The target is a DUF3658 domain-containing protein from Xanthomonadaceae.

Target sequence: MAGPVEKSALAAMLDSVEVGQEARDAIERLDERDLQLIDGAILTALDREWKQAGLITAGVMIAAPDEYEELPEAFYALRIRALAEAARIETRGDPAVLKTLQIRLAAHGER

Starting antibody Fv, with each chain numbered sequentially: VH: QVQLQESGPGLVKPSQTLSLTCSFSGFSLSNGRYGVGWIRQPSGKGLEWLAYISKNGRLYYNPSLKSRLTISKDTSKNQVSLKITSVTAADTAVYFCARIYKRTIDYWGQGTLVTVSS VL: DIQMTQSTSSLSASVGDRVTITCRASQRVGYRLAWYQQKPGKAVKLLIYYAVFLQSGVPSRFSGSGSGTDYTLTISSLQQEDFATYFCQQGFTKHYTFGQGTKLEIK

Modelled complex:
Amino acid sequence: MAGPVEKSALAAMLDSVEVGQEARDAIERLDERDLQLIDGAILTALDREWKQAGLITAGVMIAAPDEYEELPEAFYALRIRALAEAARIETRGDPAVLKTLQIRLAAHGER
Amino acid sequence: QVQLQESGPGLVKPSQTLSLTCSFSGFSLSNGRYGVGWIRQPSGKGLEWLAYISKNGRLYYNPSLKSRLTISKDTSKNQVSLKITSVTAADTAVYFCARIYKRTIDYWGQGTLVTVSS
Amino acid sequence: DIQMTQSTSSLSASVGDRVTITCRASQRVGYRLAWYQQKPGKAVKLLIYYAVFLQSGVPSRFSGSGSGTDYTLTISSLQQEDFATYFCQQGFTKHYTFGQGTKLEIK
């Protein structure tokens, strides 16, 4: 799914946002299997229709298993960016404006 | 059916300790899914979180009041209690018990009025 | 601490009106925002959780929207029973905080 570059982006997020220690600990405990499960949850919420990225994020956050409850919204935004960079999803709109950002499954990801 | 009920003294004199108890039914703290905490509302004013016990048993206190607050639980009795030391007239408020699920209050008690007066 | 601001403390409206109540956070709260309804003599009720999801048993005329720092509660066609005080609450930090409330009154 997402490559090693995501670990440095996660470290930068920890430095750039005021998250509590529990959120920091939760992010630091994640392994590659956790990322695959989380990315899978995002992809499962999508199809070929354009959807608002904010609504997808809120839905994945509330449905998440208890072990992911401490992960902040910014973490899921990074996963969406990683999925787009890997061509697993398509984006429409300004990536810096989550209110209007839309996402959908990439055409080849439907297979 | 989820219910939370506050009990407290009604009237407390300044400098004394205010003790409140929340008795709840329809859920348990033992399964690790819910937190329970306390909110207050002075007459005609806004809501203020005081303290809560999270689903993992961690204690969280309002930082501006932390030195005066103690929250505790009795899981076998389905009770959560709050003590506020050295009360003043500023502590006169309606006190609510609240159930917390995923950082949101899904059930509130009816509230109990506590007046701090000589 | 995250300050939650409801810029309108009181709002007058008529039955059937579309009403929007706003809530602004002093920093990003990442969809960890809830809306509550308070009426005298009644228990406070959760309306919206995670900024956008309707709580079970709440009428569909209520909806929530927003992201980042700016959030809204909308009542699409105001009913007699909707006259109440409405509060937003952030759950992004472990020190939960509320807006000061917006009282919705009969015009």
């Amino acid at each position: 799914m997402a490559g090693p570059v995501e670990k440095s982006a996660l470290a930068a997020m920890l430095d750039s946002v005021e998250v509590g220690q529990e959120a920091r600990d939760a992010i630091e405990r994640l392994d590659e299997r956790d990322l695959q499960l989380i990315d899978g949850a995002i992809l499962t919420a999508l199809d070929r229709e354009w959807k608002q990225a904010g609504l997808i994020t809120a839905g994945v956050m509330i449905a998440a298993p208890d072990e992911y409850e401490e992960l902040p919204e910014a973490f899921y935004a990074l996963r969406i960016r990683a999925l787009a960079e890997a061509a697993r999803i398509e984006t429409r709109g300004d990536p810096a404006v989550l209110k209007t950002l839309q996402i959908r499954l990439a055409a080849h990801g439907e297979r | 059916q989820v219910q939370l009920q506050e009990s407290g003294p009604g009237l407390v004199k300044p400098s004394q300790t205010l003790s409140l108890t929340c008795s709840f039914s329809g859920f348990s703290l033992s399964n690790g899914r819910y937190g329970v905490g306390w909110i207050r509302q002075p007459s005609g004013k806004g809501l203020e979180w005081l303290a809560y016990i999270s689903k993992n048993g961690r204690l969280y206190y309002n930082p501006s009041l932390k030195s005066r607050l103690t929250i505790s639980k009795d899981t076998s009795k389905n009770q959560v209690s709050l003590k506020i030391t050295s009360v003043t007239a500023a502590d006169t408020a309606v006190y609510f018990c609240a159930r917390i699920y995923k950082r949101t209050i899904d059930y509130w008690g009816q509230g109990t009025l506590v007046t701090v007066s000589s | 601490d995250i300050q939650m601001t409801q810029s309108t403390s009181s709002l007058s409206a008529s039955v059937g009106d579309r009403v929007t109540i706003t809530c602004r956070a002093s920093q990003r709260v990442g969809y960890r925002l809830a809306w509550y309804q308070q009426k005298p003599g009644k228990a406070v009720k959760l309306l919206i959780y995670y900024a956008v999801f309707l709580q079970s048993g709440v009428p569909s005329r209520f909806s929530g929207s927003g992201s980042g720092t700016d959030y809204t509660l909308t009542i699409s066609s105001l009913q007699q029973e909707d006259f109440a005080t409405y509060f937003c609450q952030q759950g992004f930090t472990k020190h939960y905080t509320f807006g000061q409330g917006t009282k919705l009154e009969i015009k």

All structures and outcomes here are computed predictions rather than measurements, and real binding may differ.

## Round 1: heavy 33, light 30

Heavy Arg33, which has no stable target contact, changes to His, and light Gly30, which grazes target Met61 and Glu73, to Tyr. The modelled interface deteriorates sharply, so the starting design remains the current lead. The variant cannot be placed reliably on the target. A ring may not fit where glycine sat, though neither mutation is tested alone.

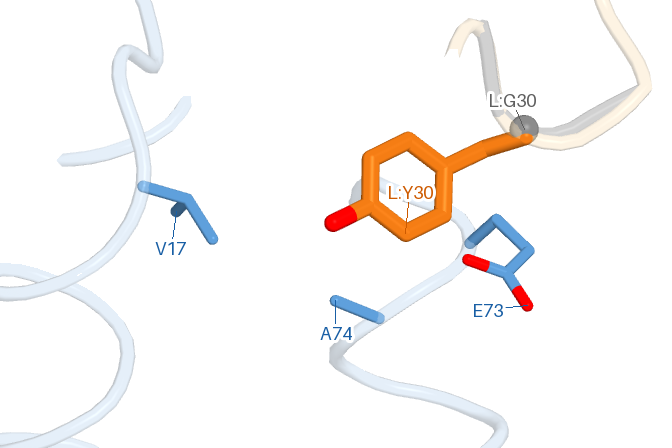
Light Gly30 to Tyr, with the old residue gray, the new one orange, and target Val17, Glu73 and Ala74 blue. Each close-up shows one of several predicted models, with close polar atoms joined by dashes; the text follows the consensus of the predictions, so the two can differ.

## Round 2: heavy 103, light 28

The mutations are heavy Arg103 to Thr and light Arg28 to Asn. The first arginine forms salt bridges with target Glu69 and Glu70, the second with Glu73. The pair is predicted to be highly deleterious. No convincing complex emerges, perhaps because this acidic surface cannot spare both positive partners at once.

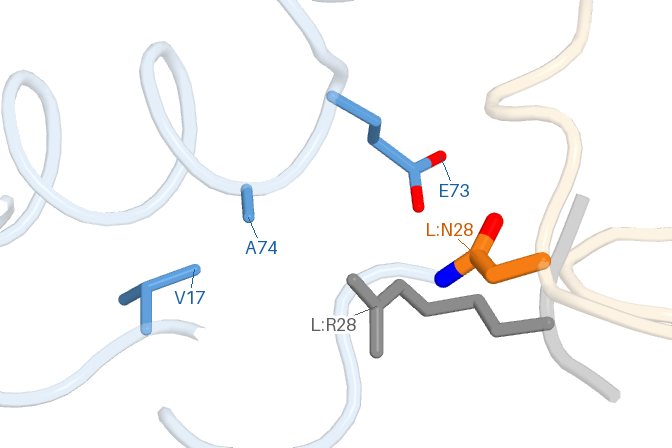
Light Arg28 to Asn, near target Val17, Glu73 and Ala74.

## Round 3: light 28 and 92

Light Arg28 to Thr replaces the partner of target Glu73, while light Phe92 to Tyr alters a ring that brushes target Glu18. The modelled interface improves, and this becomes the current lead. Light Thr28 only grazes target Glu73, and light Tyr92 skims target Val17 and Glu18. These faint contacts do not explain the gain.

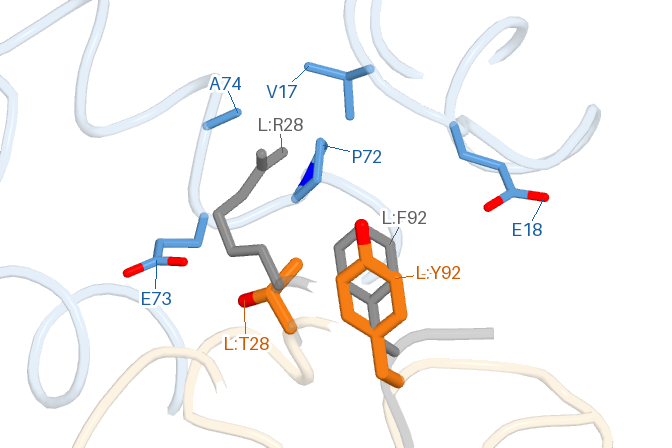
Light Arg28 to Thr and Phe92 to Tyr, with target Val17, Glu18 and Glu73.

## Round 4: light 28 and 32

Light Thr28, at the edge of target Glu73, changes to His. Light Arg32, hydrogen-bonded to the target backbone at Glu69 and Leu71, changes to Met. This is expected to be a much weaker binder, and its placement is uncertain. Methionine's side chain cannot donate hydrogen bonds, a plausible cause.

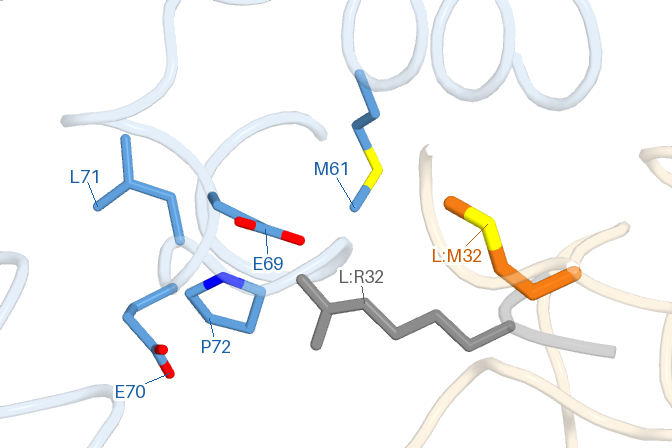
Light Arg32 to Met, beside target Met61, Glu69 and Leu71.

## Round 5: light 30 and 49

Light Gly30 to Pro comes with light Tyr49 to Val. The glycine lightly contacts target Met61 and Glu73, and the framework tyrosine rests against target Ile62. Together they are predicted to be very harmful, leaving no dependable binding geometry. Proline may distort the loop, and valine may be too short to reach the isoleucine.

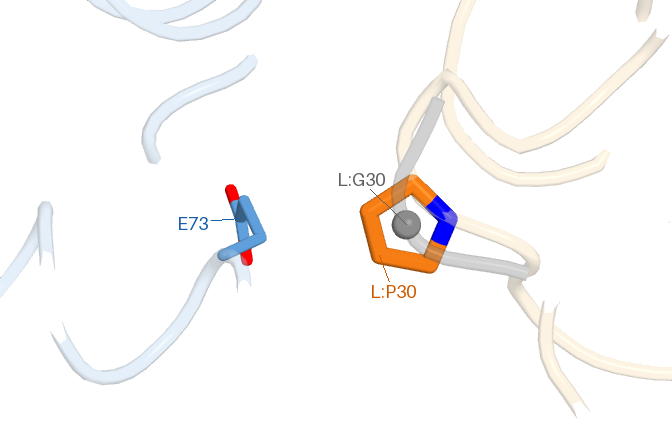
Light Gly30 to Pro, next to target Glu73.

## Round 6: heavy 33, light 28 and 50

This round combines heavy Arg33 to Asn, light Thr28 to Tyr and light Tyr50 to Phe. The arginine has no steady partner, the threonine grazes target Glu73, and the tyrosine lies against target Met61 and Ile62. The modelled interface deteriorates.

Heavy Asn33 stays unengaged, light Tyr28 leans on target Glu73, and light Phe50 adds target Ala58 to its contacts. However, light Arg32 loses its hydrogen bond to target Leu71, which may outweigh the extra packing.

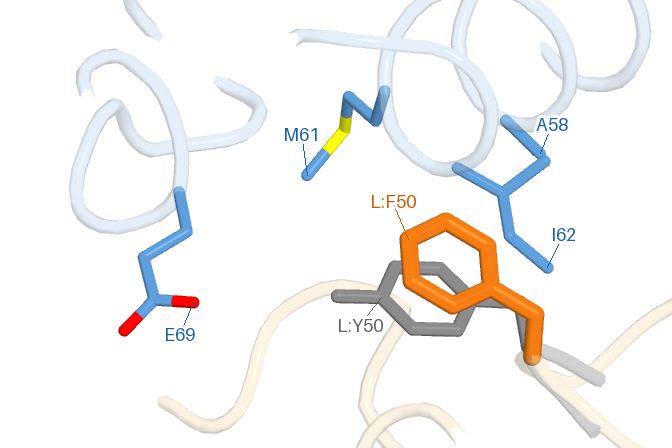
Light Tyr50 to Phe, with target Ala58, Met61 and Ile62.

## Round 7: heavy 102 and 103, light 50

Heavy Lys102, which bonds to the target backbone at Ile62 and Ala64, changes to Ser. Heavy Arg103, paired with target Glu70, goes to Gly, and light Tyr50, covering target Met61 and Ile62, to Asn. The combination is predicted to be strongly deleterious and yields no trustworthy complex. The smaller residues probably give up too much polar and hydrophobic contact together.

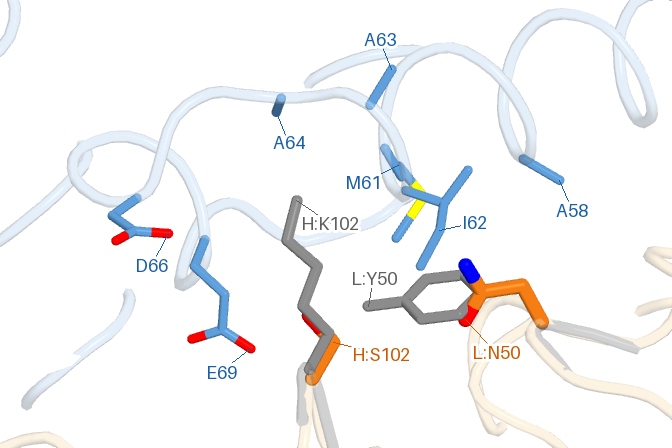
Heavy Lys102 to Ser and light Tyr50 to Asn, around target Met61, Ile62 and Ala64.

## Round 8: heavy 55, light 28 and 95

Heavy Lys55 to Arg joins light Thr28 to Arg and light His95 to Pro. In the current lead, the lysine pairs with target Glu69, the threonine brushes target Glu73, and the histidine makes no lasting contact. A far weaker binder is expected, with no reliable placement. One possibility is that proline reshapes light CDR3, whose Lys94 reaches target glutamates.

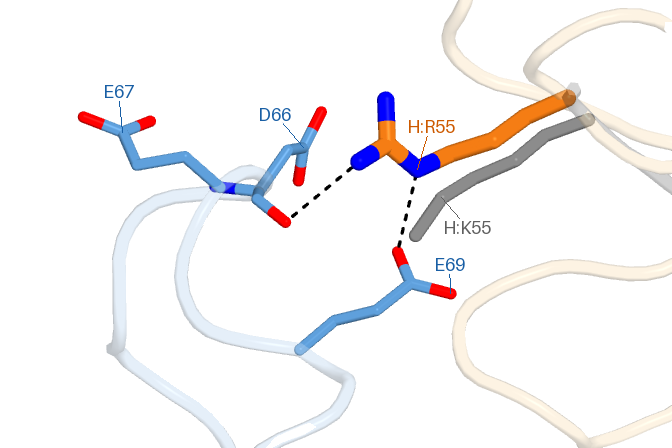
Heavy Lys55 to Arg, near target Asp66, Glu67 and Glu69.

## Round 9: heavy 55 and 101

Heavy Lys55 to Arg again replaces the partner of target Glu69, now alongside heavy Tyr101 to Arg, at a position without steady contact. The pair is predicted to be beneficial, and both mutations enter the current lead.

Heavy Arg55 keeps the salt bridge, lies against target Asp66 and hydrogen-bonds to its backbone. Heavy Arg101 forms a salt bridge with that aspartate, while light Lys94 gains packing against target Glu22. Arginine's broad, charged tip offers several hydrogen bond donors, which likely suits this acidic loop.

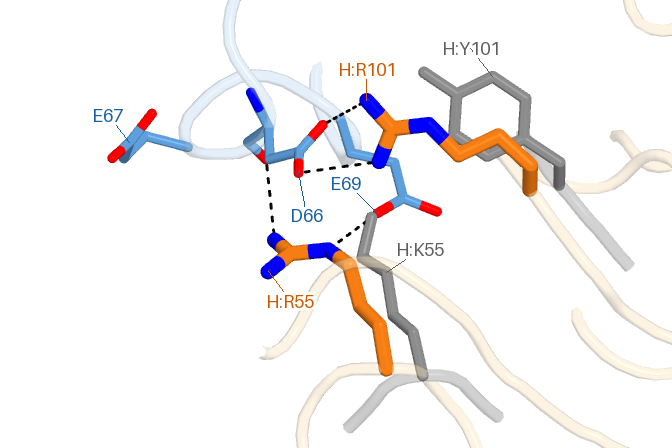
Heavy Lys55 to Arg and Tyr101 to Arg, with target Asp66, Glu67 and Glu69.

## Round 10: heavy 55, light 31

Heavy Arg55, engaging target Asp66 and Glu69, changes to His. Light Tyr31, seated on target Gly54 and Ala58, changes to Thr. The modelled interface deteriorates greatly. Heavy His55 offers just a hydrogen bond to target Glu69, light Thr31 only skims target Met61 and Glu73, and light Lys94 loses its new packing. Both replacements seem too short for their predecessors' roles.

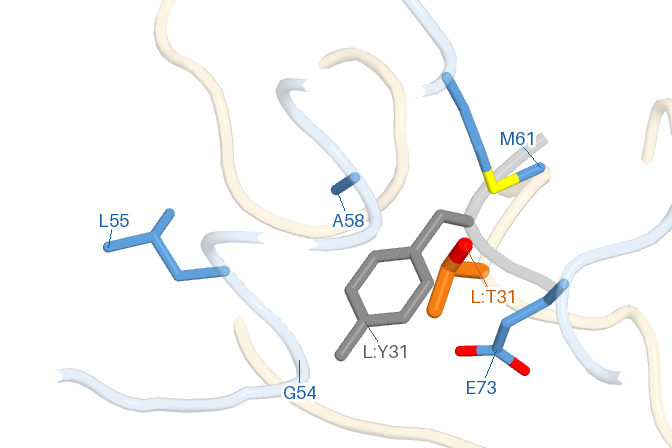
Light Tyr31 to Thr, with target Gly54, Ala58, Met61 and Glu73.

## Round 11: heavy 60, light 31

Heavy Tyr60 to Asn alters a hydrogen bond partner of target Glu22, and light Tyr31 to Lys replaces the ring over target Gly54 and Ala58. These mutations are predicted to be very harmful, and no clear binding mode remains. Those small helix residues may leave a flat surface better covered by a ring than by a flexible, charged chain.

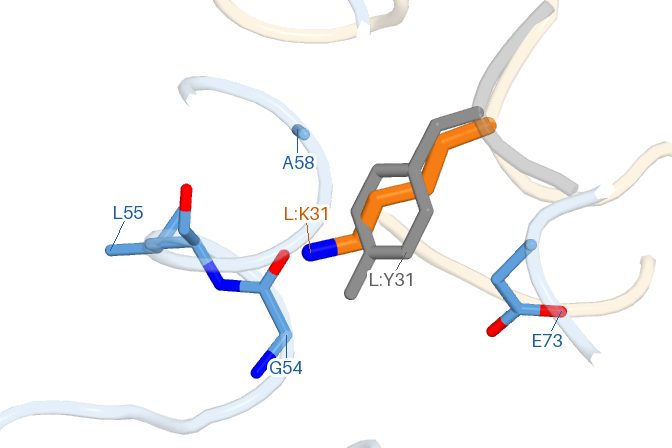
Light Tyr31 to Lys, beside target Gly54, Leu55 and Ala58.

## Round 12: heavy 103, light 28 and 52

The mutations are heavy Arg103 to Ser, light Thr28 to Arg and light Val52 to Ala. The old residues respectively pair with target Glu70, graze Glu73 and rest on Leu55. The variant is expected to be a stronger binder and becomes the current lead.

Light Arg28 regains its salt bridge to target Glu73 and bonds to the target backbone at Glu18, while heavy Arg55 adds packing against target Glu69. These gains may outweigh the losses: heavy Ser103 has no stable contact, light Ala52 scarcely reaches target Leu55, and heavy Lys102 stops packing against target Ile62.

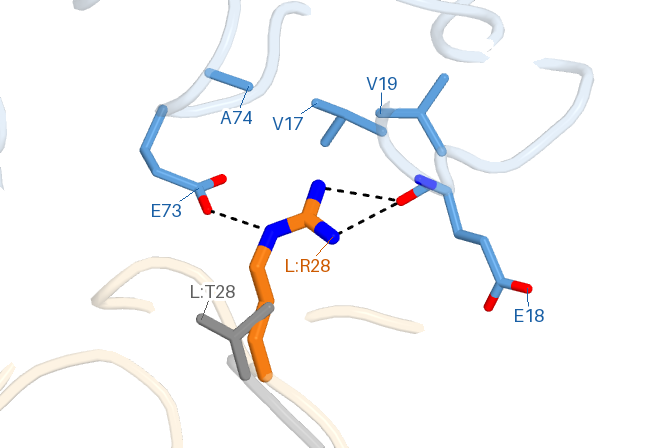
Light Thr28 to Arg, with target Val17, Glu18 and Glu73.

## Round 13: heavy 101, light 92

Heavy Arg101, paired with target Asp66, reverts to Tyr. Light Tyr92, now hydrogen-bonded to the target backbone at Glu18, reverts to Phe. The modelled interface deteriorates severely, leaving the antibody's position unresolved. Loss of the charge, the hydroxyl or both could be responsible.

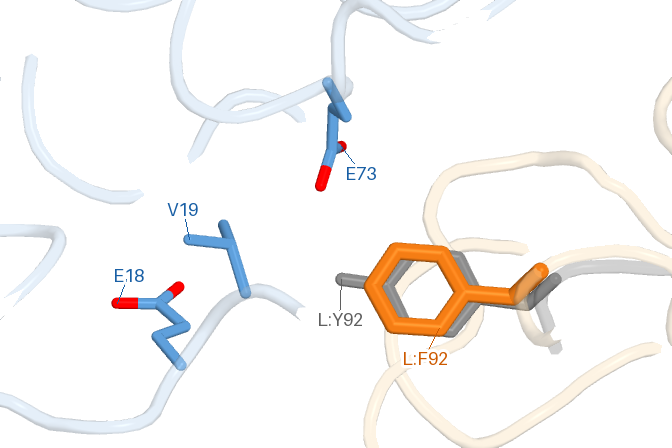
Light Tyr92 to Phe, near target Glu18, Val19 and Glu73.

## Round 14: heavy 102, light 31

Heavy Lys102 to Arg accompanies light Tyr31 to Val. The lysine bonds to the target backbone at Ile62 and Ala64, and the tyrosine covers target Gly54, Ala58 and Glu73. The result is expected to be a much weaker binder, without a credible complex. Valine probably cannot replace the ring, and arginine may fit the backbone site poorly despite keeping the charge.

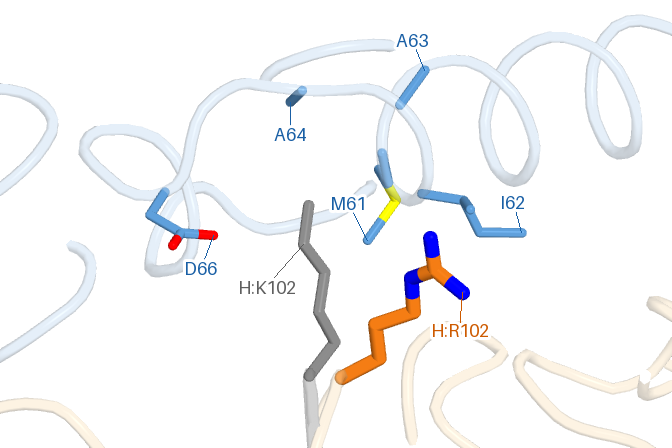
Heavy Lys102 to Arg, beside target Ile62, Ala64 and Asp66.

## Round 15: heavy 101, light 96

Heavy Arg101 to Tyr replaces a partner of target Asp66, and light Tyr96 to Phe alters a residue with no persistent target contact. The pair is predicted to be highly deleterious, with no settled placement. A second setback involving this reversion suggests the salt bridge matters, although it is never removed alone.

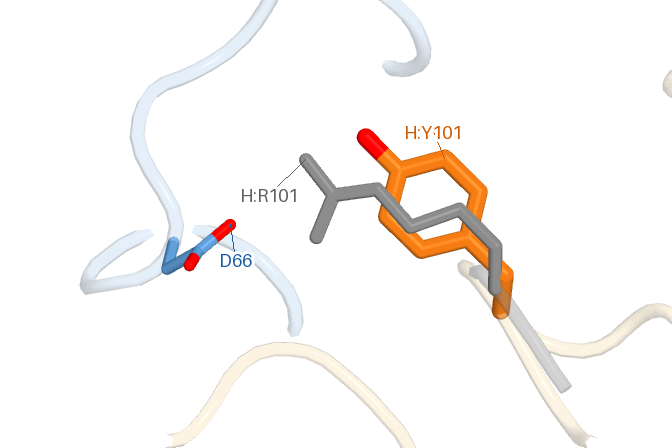
Heavy Arg101 to Tyr, with target Asp66.

## Round 16: light 28 and 32

Light Arg28, linking target Glu18 and Glu73, changes to Leu. Light Arg32, bonded to the target backbone at Glu69 and Leu71, changes to Gln. The modelled interface deteriorates steeply.

Light Leu28 makes no steady contact, light Gln32 merely brushes target Met61 and Glu73, and light Tyr31 loses packing against target Ala58 and Glu73. New heavy chain contacts with target Glu22, Glu69 and Glu70 apparently cannot compensate for the loosened light CDR1.

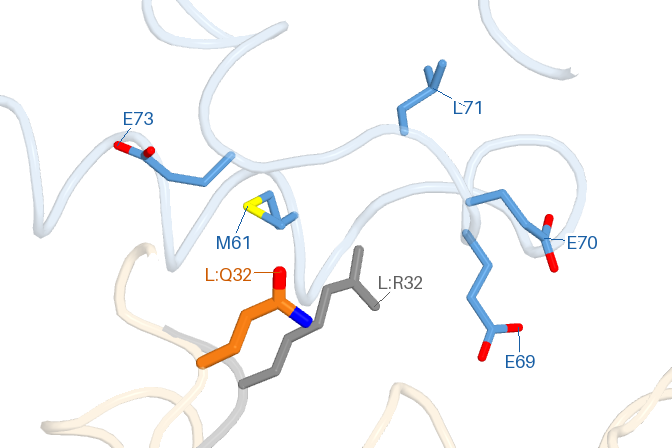
Light Arg32 to Gln, among target Met61, Glu69, Leu71 and Glu73.

## Round 17: heavy 33 and 58, light 30

Heavy Arg33 to Phe, heavy Arg58 to Lys and light Gly30 to Tyr replace residues that lightly touch target Asp66, Glu22, and Met61 with Glu73, respectively. The set is predicted to be very harmful and gives no reliable complex. As in round 1, crowding at the glycine position is a possible cause.

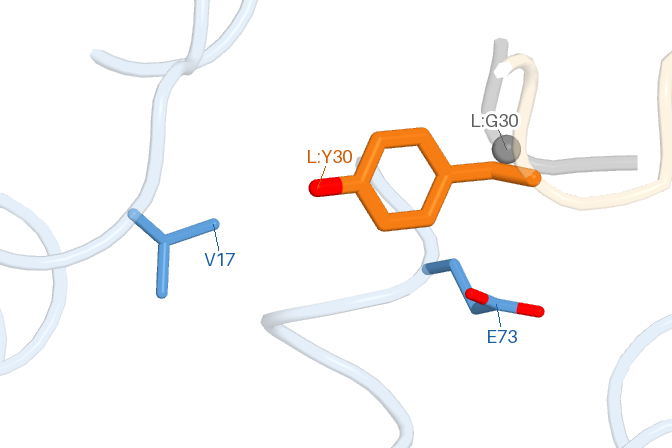
Light Gly30 to Tyr, near target Val17 and Glu73.

## What the predictions favor

The best design comes from round 12. It carries heavy Lys55 to Arg, Tyr101 to Arg and Arg103 to Ser, plus light Val52 to Ala and Phe92 to Tyr. Its interface is modelled with confidence, and it is expected to be a much stronger binder than the starting design.

Final sequence: VH: QVQLQESGPGLVKPSQTLSLTCSFSGFSLSNGRYGVGWIRQPSGKGLEWLAYISRNGRLYYNPSLKSRLTISKDTSKNQVSLKITSVTAADTAVYFCARIRKSTIDYWGQGTLVTVSS VL: DIQMTQSTSSLSASVGDRVTITCRASQRVGYRLAWYQQKPGKAVKLLIYYAAFLQSGVPSRFSGSGSGTDYTLTISSLQQEDFATYFCQQGYTKHYTFGQGTKLEIK

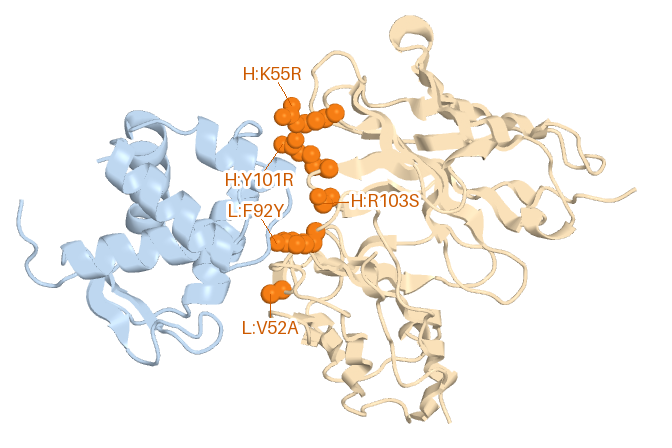
The final complex, with the target pale blue, the antibody pale orange and side chains that differ from the start as orange spheres.

The predictions favor long, positive side chains facing the target's acidic residues: heavy Arg55 and Arg101 at target Glu69 and Asp66, light Arg28 at target Glu73, and light Lys94 at target Glu22 and Glu70. They also favor hydrogen bond donors, with heavy Lys102, light Arg32 and light Tyr92 reaching the target backbone and heavy Tyr60 reaching target Glu22. Aromatic rings at light 31, 49, 50 and 53 cover the target's helical surface from Gly54 to Ile62. Heavy 103 and light 52 can be small in this setting.

The models argue against bulk or proline at light 30, nonaromatic residues at light 31, and losing arginine at light 32, heavy 55 or heavy 101. Because every round combines mutations, each of these preferences remains an inference.